# Substitutions in a nanobody against a RusA-like endonuclease

The starting design is a nanobody (VHH) of 115 residues that cannot be placed on its target with any certainty. That target is a RusA-like crossover junction endodeoxyribonuclease from Actinomyces, and the sequence here may be just one domain of it.

Starting design: QLQLVESGGGLVQAGGSMRLSCAASRNIGPFYMGWHRQAPGKQRELVAKILILSTSYADSVKGRFTISRDNTKNTVYLQMNSLKVEDTAVYYCAAIHSSEVFEYWGQGTQVTVSS

Target: MTTNAITTGAGVLVWEAPMRLAAADVLTGNGRDGRREKIRKTRAIRTVAEATARYRRAPHLHRARIVIGVDYPDRRRRDIHNLHWTVKPLVDGLTRAGLLPDDDDRHLDGITLQPSGRLSPKILGQRTYTFHIHVYQEPQP

Structure prediction before any mutation:
């Protein structure tokens, strides 16, 4: 029995995983993608997130808070809020893997998206983003 | 732990087509997939790769080869058209998760193109 559930009032980190996406596969809302391409990317991100959660044995929680640190592909200034287009299907994928029964306000206390201060490496010659997913189990109010 | 098994190789005449398949033992959604080949006496070379949606090809196969993936079948394909004798090689399926180099490899399938 693993005892990693120390409750501090800020929640307990119970799971974490990296998820790396090619920069071309990331949705920012201000991109050049047409509607069909946005739908295709949304579906793909959800599928990868679901598979990541299953592969890395994400827990099944009733309630959680999620913090995502982002490694950018370069040092250019960016509005991190544009990554919500990617984060939404990402979290939906985690939910489909069973992390939460649903990703609404009854079960998801919030999502914090923040830059990590690190750069994401090129993978097979492609610029990437890395999403460092941290899941906290919150104490009941 | 990911296991990869290639199939679909064999003998084909120049100008012909062949489709390689790579069956994975687990969901391939979190993996970036690639096809490599190694001709006798040559170094192994990356032929095609697919991240999530983004594909890339070696110059020698652009326009002739197409990589695709079917996450519901945990399978990656390499469609090879307009085959040339110089495409003769053992073709390997490979996967990468979080490292910067391919971590998982199949045992390979032989493709022989005769003139």
């Amino acid at each position: 029995m693993t005892t990693n559930a120390i409750t501090t009032g800020a929640g307990v980190l119970v799971w974490e995983a990296p998820m790396r996406l090619a920069a071309a596969d990331v949705l920012t809302g201000n991109g050049r993608d047409g509607r069909r391409e946005k739908i295709r990317k949304t579906r793909a991100i959800r599928t990868v997130a679901e598979a990541t959660a299953r592969y890395r044995r994400a827990p099944h929680l009733h309630r959680a808070r999620i913090v995502i640190g982002v490694d950018y592909p370069d040092r250019r200034r960016r509005d991190i809020h544009n990554l919500h287009w990617t984060v939404k299907p990402l979290v939906d994928g985690l939910t489909r893997a069973g992390l939460l029964p649903d990703d609404d306000d009854r079960h998801l206390d919030g999502i914090t998206l923040q830059p990590s201060g690190r750069l994401s490496p090129k993978i097979l010659g492609q610029r990437t983003y890395t999403f460092h997913i941290h899941v906290y189990q919150e104490p009941q109010p | 732990q990911l296991q990869l098994v290639e199939s679909g190789g064999g003998l084909v005449q120049a100008g012909g087509s062949m489709r390689l398949s790579c069956a994975a033992s687990r969901n391939i959604g979190p993996f970036y997939m690639g096809w490599h080949r190694q001709a006798p006496g040559k170094q192994r070379e990356l032929v095609a790769k697919i991240l999530i949606l983004s594909t890339s090809y070696a110059d020698s196969v652009k326009g002739r080869f197409t990589i695709s993936r079917d996450n519901t079948k945990n399978t990656v394909y390499l469609q090879m058209n307009s085959l040339k004798v110089e495409d003769t090689a053992v073709y390997y399926c490979a996967a990468i998760h979080s490292s910067e180099v391919f971590e998982y490899w199949g045992q390979g399938t032989q493709v022989t193109v005769s003139s």

All the structures and binding effects that follow come from computation, and none has been measured. Residues are numbered sequentially along each chain, without an antibody numbering scheme. Each design makes one substitution in the template, meaning the best nanobody so far, and is compared with it.

## S99M

Methionine replaces the binder's S99, a small polar CDR3 residue with no partner we can assign. Would this substitution be worth keeping?

No, predicted binding declines. The nanobody still has no settled position, so contacts cannot explain the loss.

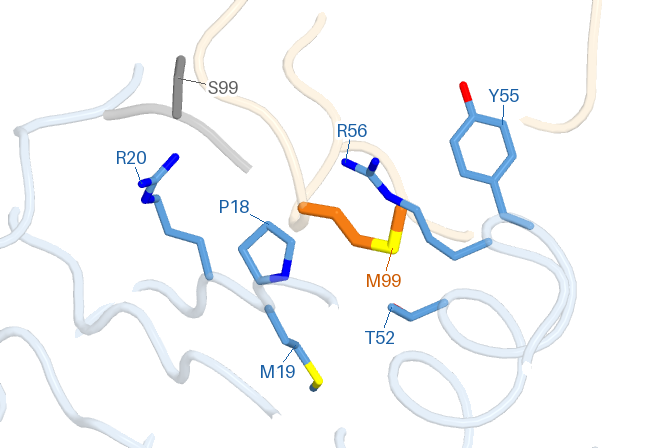
S99M near the target's R20, Y55 and R56, with the old binder laid onto the new pose, the old side chain gray, the new one orange and target residues blue. These views use one predicted model apiece and draw its polar contacts as dashes; the description keeps to bonds found in a majority of the models.

## P30Y

In the binder's CDR1, the rigid P30, whose contacts are also unknown, becomes a large aromatic tyrosine. Should we consider this a downgrade?

No, it is predicted to be essentially a lateral move. The placement remains uncertain, and the template keeps its proline.

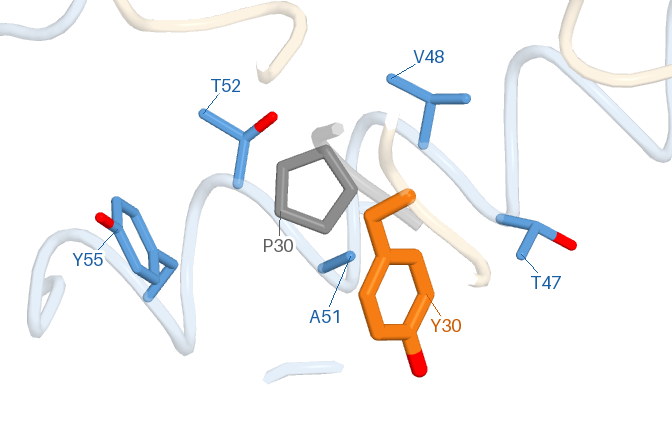
P30Y with the target's V48, A51, T52 and Y55.

## I52K

The binder's I52, a hydrophobic CDR2 residue with no reliable contacts, becomes a positively charged lysine. Is that a gain or a loss?

A loss, by the prediction. A charge may be unwelcome here, but without a dependable pose that is only a guess.

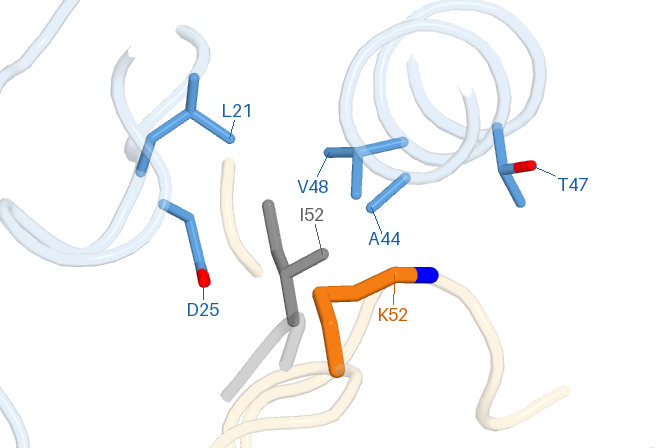
I52K with the target's L21, D25, A44 and V48.

## I96P

Proline replaces I96 in the binder's CDR3, where we again have no trustworthy contacts to consult. Is binding worse or better?

It is computed to be worse, and the pose stays unresolved. Proline restricts the backbone and offers less hydrophobic reach than isoleucine, either of which might matter.

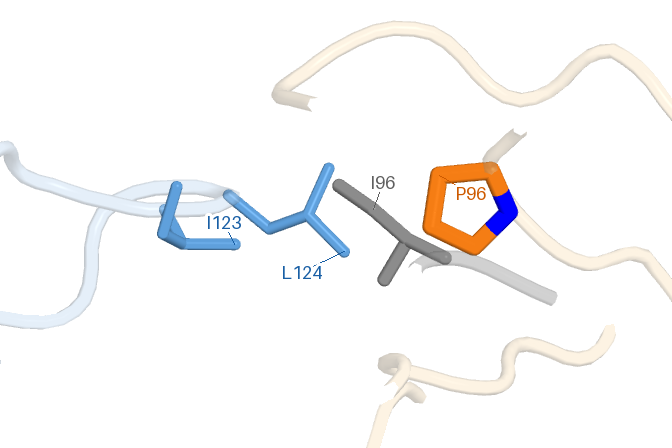
I96P beside the target's I123 and L124.

## E100M

The binder's acidic E100, in CDR3 and without an established partner, becomes a neutral methionine. How would you characterise the effect?

Unfavourable: modelled binding suffers. Neither design sits in a definite way, so we cannot tell whether the lost charge is responsible.

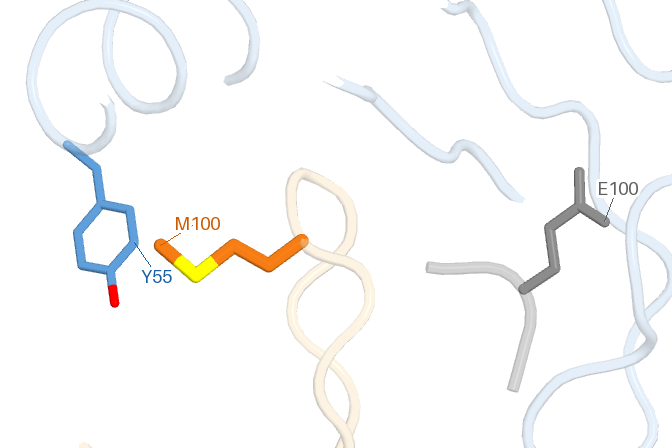
E100M near the target's Y55, with the old binder laid onto the new pose.

## I52V

Return to the binder's I52, its contacts still undefined, and shorten it by one carbon to valine. With only this difference, would binding remain the same?

No, it is expected to increase, and this design becomes the template. The nanobody now takes a credible pose, with V52 resting against V48 on a target helix. Since valine improves on isoleucine and lysine falls behind it, the site plausibly prefers a compact, nonpolar side chain.

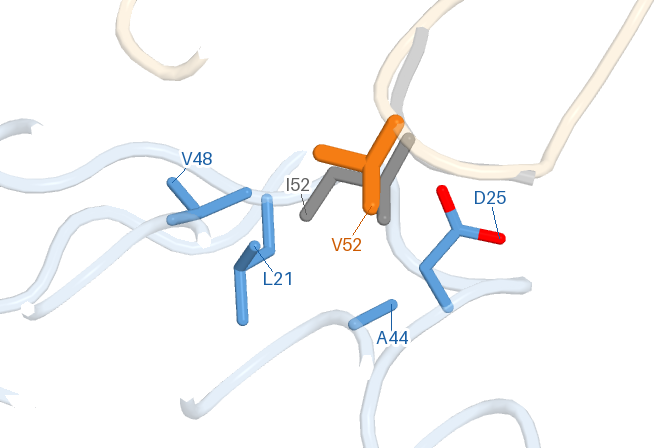
I52V with the target's L21, D25, A44 and V48.

## V101L

The binder's V101, in CDR3, makes no consistent contact with the target. Would the slightly larger leucine be worth adopting?

No, predicted binding falls sharply, and the pose becomes uncertain again. No direct contact accounts for this. Perhaps valine, which branches close to the backbone, helps hold CDR3 in shape.

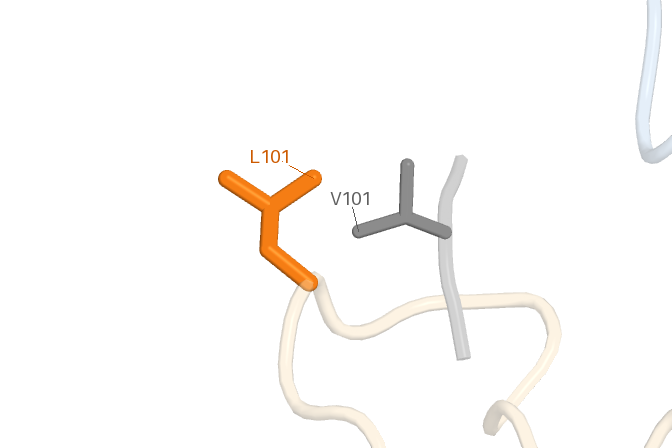
V101L, with the variant laid onto the earlier design's pose and no target residue close enough to draw.

## I96V

In the template, the binder's I96 lies against L124 in a target loop. Is trimming it to valine a downgrade?

Yes, the prediction makes it one. V96 still meets L124, and the binder's V52 even gains contact with the target's A44 and D25, including a hydrogen bond from its backbone to D25. With proline and valine both losing, isoleucine's fuller side chain probably covers L124 better.

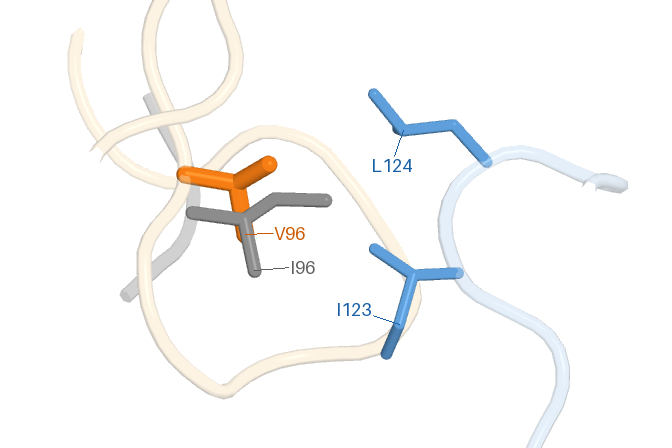
I96V beside the target's I123 and L124.

## H97D

H97, in the binder's CDR3, leans on the target's Y55 and hydrogen-bonds to R56. Is aspartate here a gain or a loss, in your view?

Seemingly a loss, as computed, and the nanobody no longer has a reliable placement. An acid could in principle pair with arginine, but aspartate is shorter than histidine and has no ring to set against Y55, which may explain the decline.

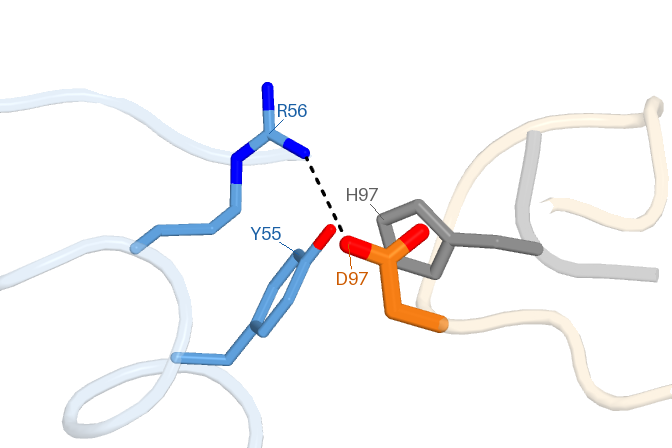
H97D with the target's Y55 and R56.

## Y104H

Y104, at the end of the binder's CDR3, has no lasting contact with the target in this template. Is binding worse or better with histidine?

Worse, according to the prediction. Histidine finds no steady partner either, so the contacts leave this unexplained.

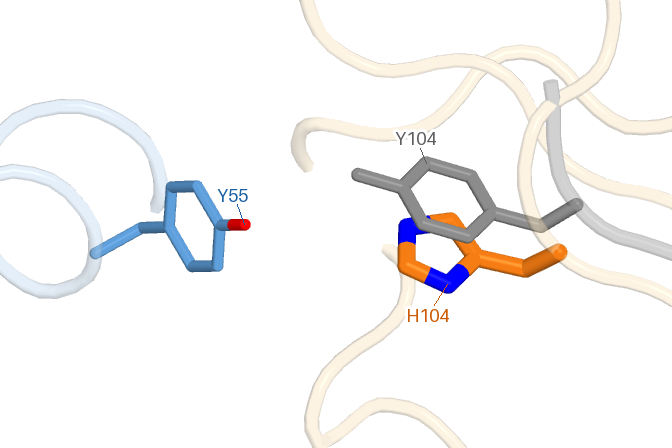
Y104H near the target's Y55.

## G29W

The binder's G29, in CDR1, only grazes the target's V48 and A51. What effect do you expect from tryptophan, the largest side chain?

A favourable one: modelled binding improves, and G29W joins I52V in the template. W29 lies across the target's T47, V48 and A51, while the binder's P30 gains contact with T52. These small helical residues likely offer a fairly nonpolar surface that the indole ring can cover and glycine leaves bare.

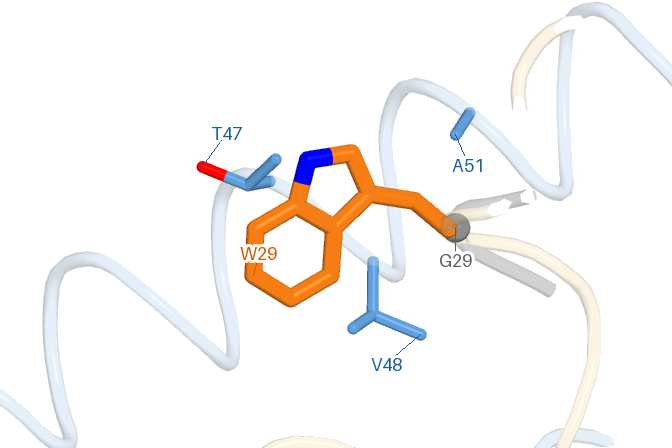
G29W with the target's T47, V48 and A51.

## R26F

R26, in the binder's CDR1, rests against the target's Y55. If it alone became phenylalanine, would binding stay the same?

No, it is predicted to drop steeply. F26 has no stable contact with the target, and the binder's P30 loses its hold on Y55 too. Two aromatic rings pair only if geometry allows, and arginine's long, flexible chain apparently reaches where phenylalanine cannot.

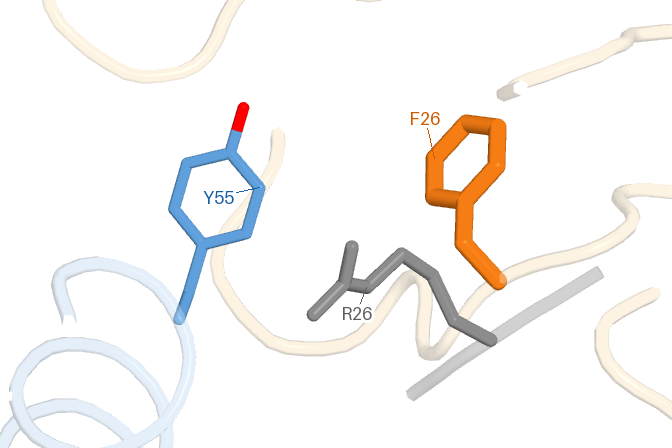
R26F near the target's Y55.

## S56I

The binder's S56, in CDR2, just brushes the target's Q126. Would isoleucine be worth keeping here?

No, computed binding declines greatly. I56 does press against Q126, and other binder residues gain contacts: K49 hydrogen-bonds to the backbone of I123, L51 meets L21, and V52 meets D25. However, the binder's Y32 loses both its packing against the target's R20 and its hydrogen bond to that residue's backbone. The bulkier side chain may shift the nanobody into a poorer fit, despite the added contacts.

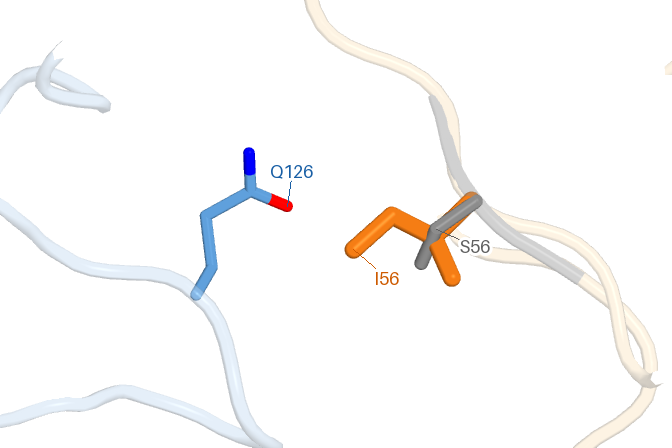
S56I beside the target's Q126.

## S54M

S54, in the binder's CDR2, hydrogen-bonds to the target's D25 through both backbone and side chain. Should methionine here count as a downgrade?

No, it is a predicted upgrade, and the template takes it on. The side-chain bond goes, but the backbone bond survives, and M54 reaches the target's A24 and Q126. Elsewhere in the binder, V52 gains contact with A44, while Y32 stops packing against R20. The new packing likely outweighs a hydroxyl bond for which water can compete.

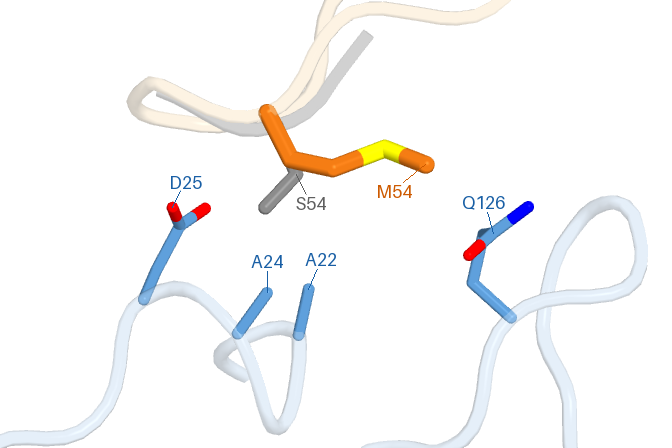
S54M with the target's A22, A24, D25 and Q126.

## H97W

The binder's H97 still touches the target's Y55 and hydrogen-bonds to R56. Would you call tryptophan, with its larger ring system, a gain or a loss?

A heavy loss, in the prediction. W97 contacts the target's P18, Y55 and R56, but the hydrogen bond disappears, and the binder's P30 parts from T52. Taken with aspartate, this suggests the position needs a modest ring that can also accept a hydrogen bond.

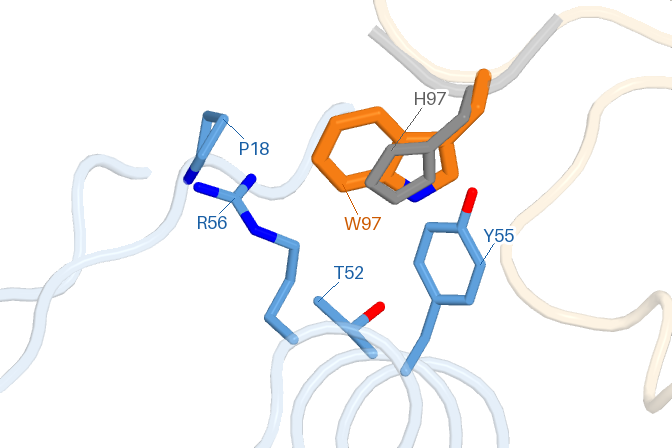
H97W with the target's P18, T52, Y55 and R56.

## Y32F

Y32, in the binder's CDR1, hydrogen-bonds to the target's backbone at R20 and L21 and sits against I123. Phenylalanine removes its hydroxyl. Is binding worse or better?

Better, as modelled, and this design becomes the template. F32 nestles against R20, L21 and I123. The binder's framework residue L46 now meets the target's L124, and its Y104 hydrogen-bonds to Y55, although V52 loses A44. Without the hydroxyl, the ring may be free to settle in a way that suits the wider interface.

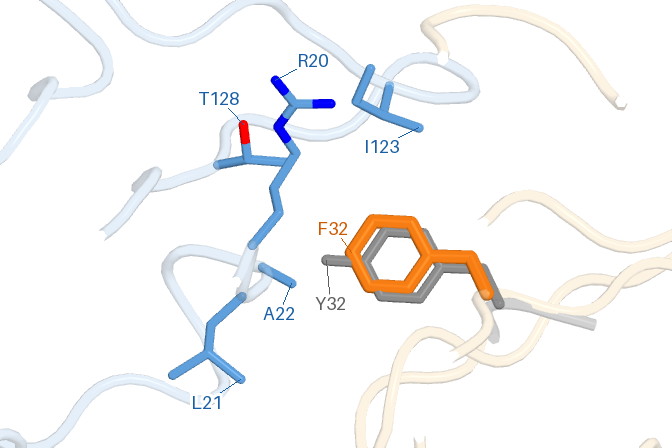
Y32F with the target's R20, L21, A22, I123 and T128.

## I52V, G29W, S54M and Y32F together

The best design overall carries these four substitutions. It is predicted to bind far better than the starting design, with a confidently modelled interface.

Final design: QLQLVESGGGLVQAGGSMRLSCAASRNIWPFFMGWHRQAPGKQRELVAKILVLMTSYADSVKGRFTISRDNTKNTVYLQMNSLKVEDTAVYYCAAIHSSEVFEYWGQGTQVTVSS

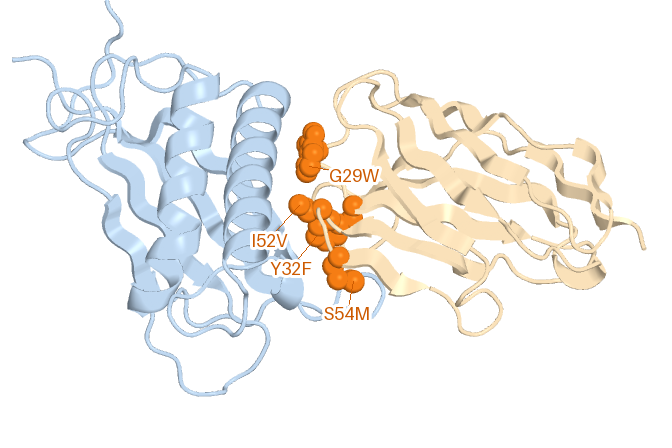
The whole final complex, with the target pale blue, the binder pale orange and the side chains changed by G29W, Y32F, I52V and S54M as orange spheres.

So what does this target want from a binder? Along the helical surface from its R40 to T52, the predictions favour nonpolar side chains sized to their sites: a broad ring at binder position 29 and a compact valine at 52, with P30 and L53 covering the surface on either side.

Around the target's Y55 and R56, they favour reach and hydrogen bonding. The binder's long R26 and small H97 ring meet Y55, along with P30, F31 and the hydrogen-bonding Y104, while H97 and S98 bond to R56.

On the target's R20 to D25 stretch and P121 to Q126 loop, they favour mostly hydrophobic packing, with phenylalanine at binder position 32, methionine at 54 and isoleucine at 96. The binder's L46, K49 and F102 also surround L124, L51 meets A22 and Q126, and E100 lies against P121 and I123. Hydrogen bonds anchor this packing, from the backbones of L53 and M54 to the target's D25, and from K49 to the backbone of L124.

The predictions argue against lysine at binder position 52, isoleucine at 56, phenylalanine at 26, smaller residues at 96, and aspartate or tryptophan at 97. They also favour leaving CDR3 as it is, since every substitution tried there lowers predicted binding, even at V101, which has no steady contact with the target.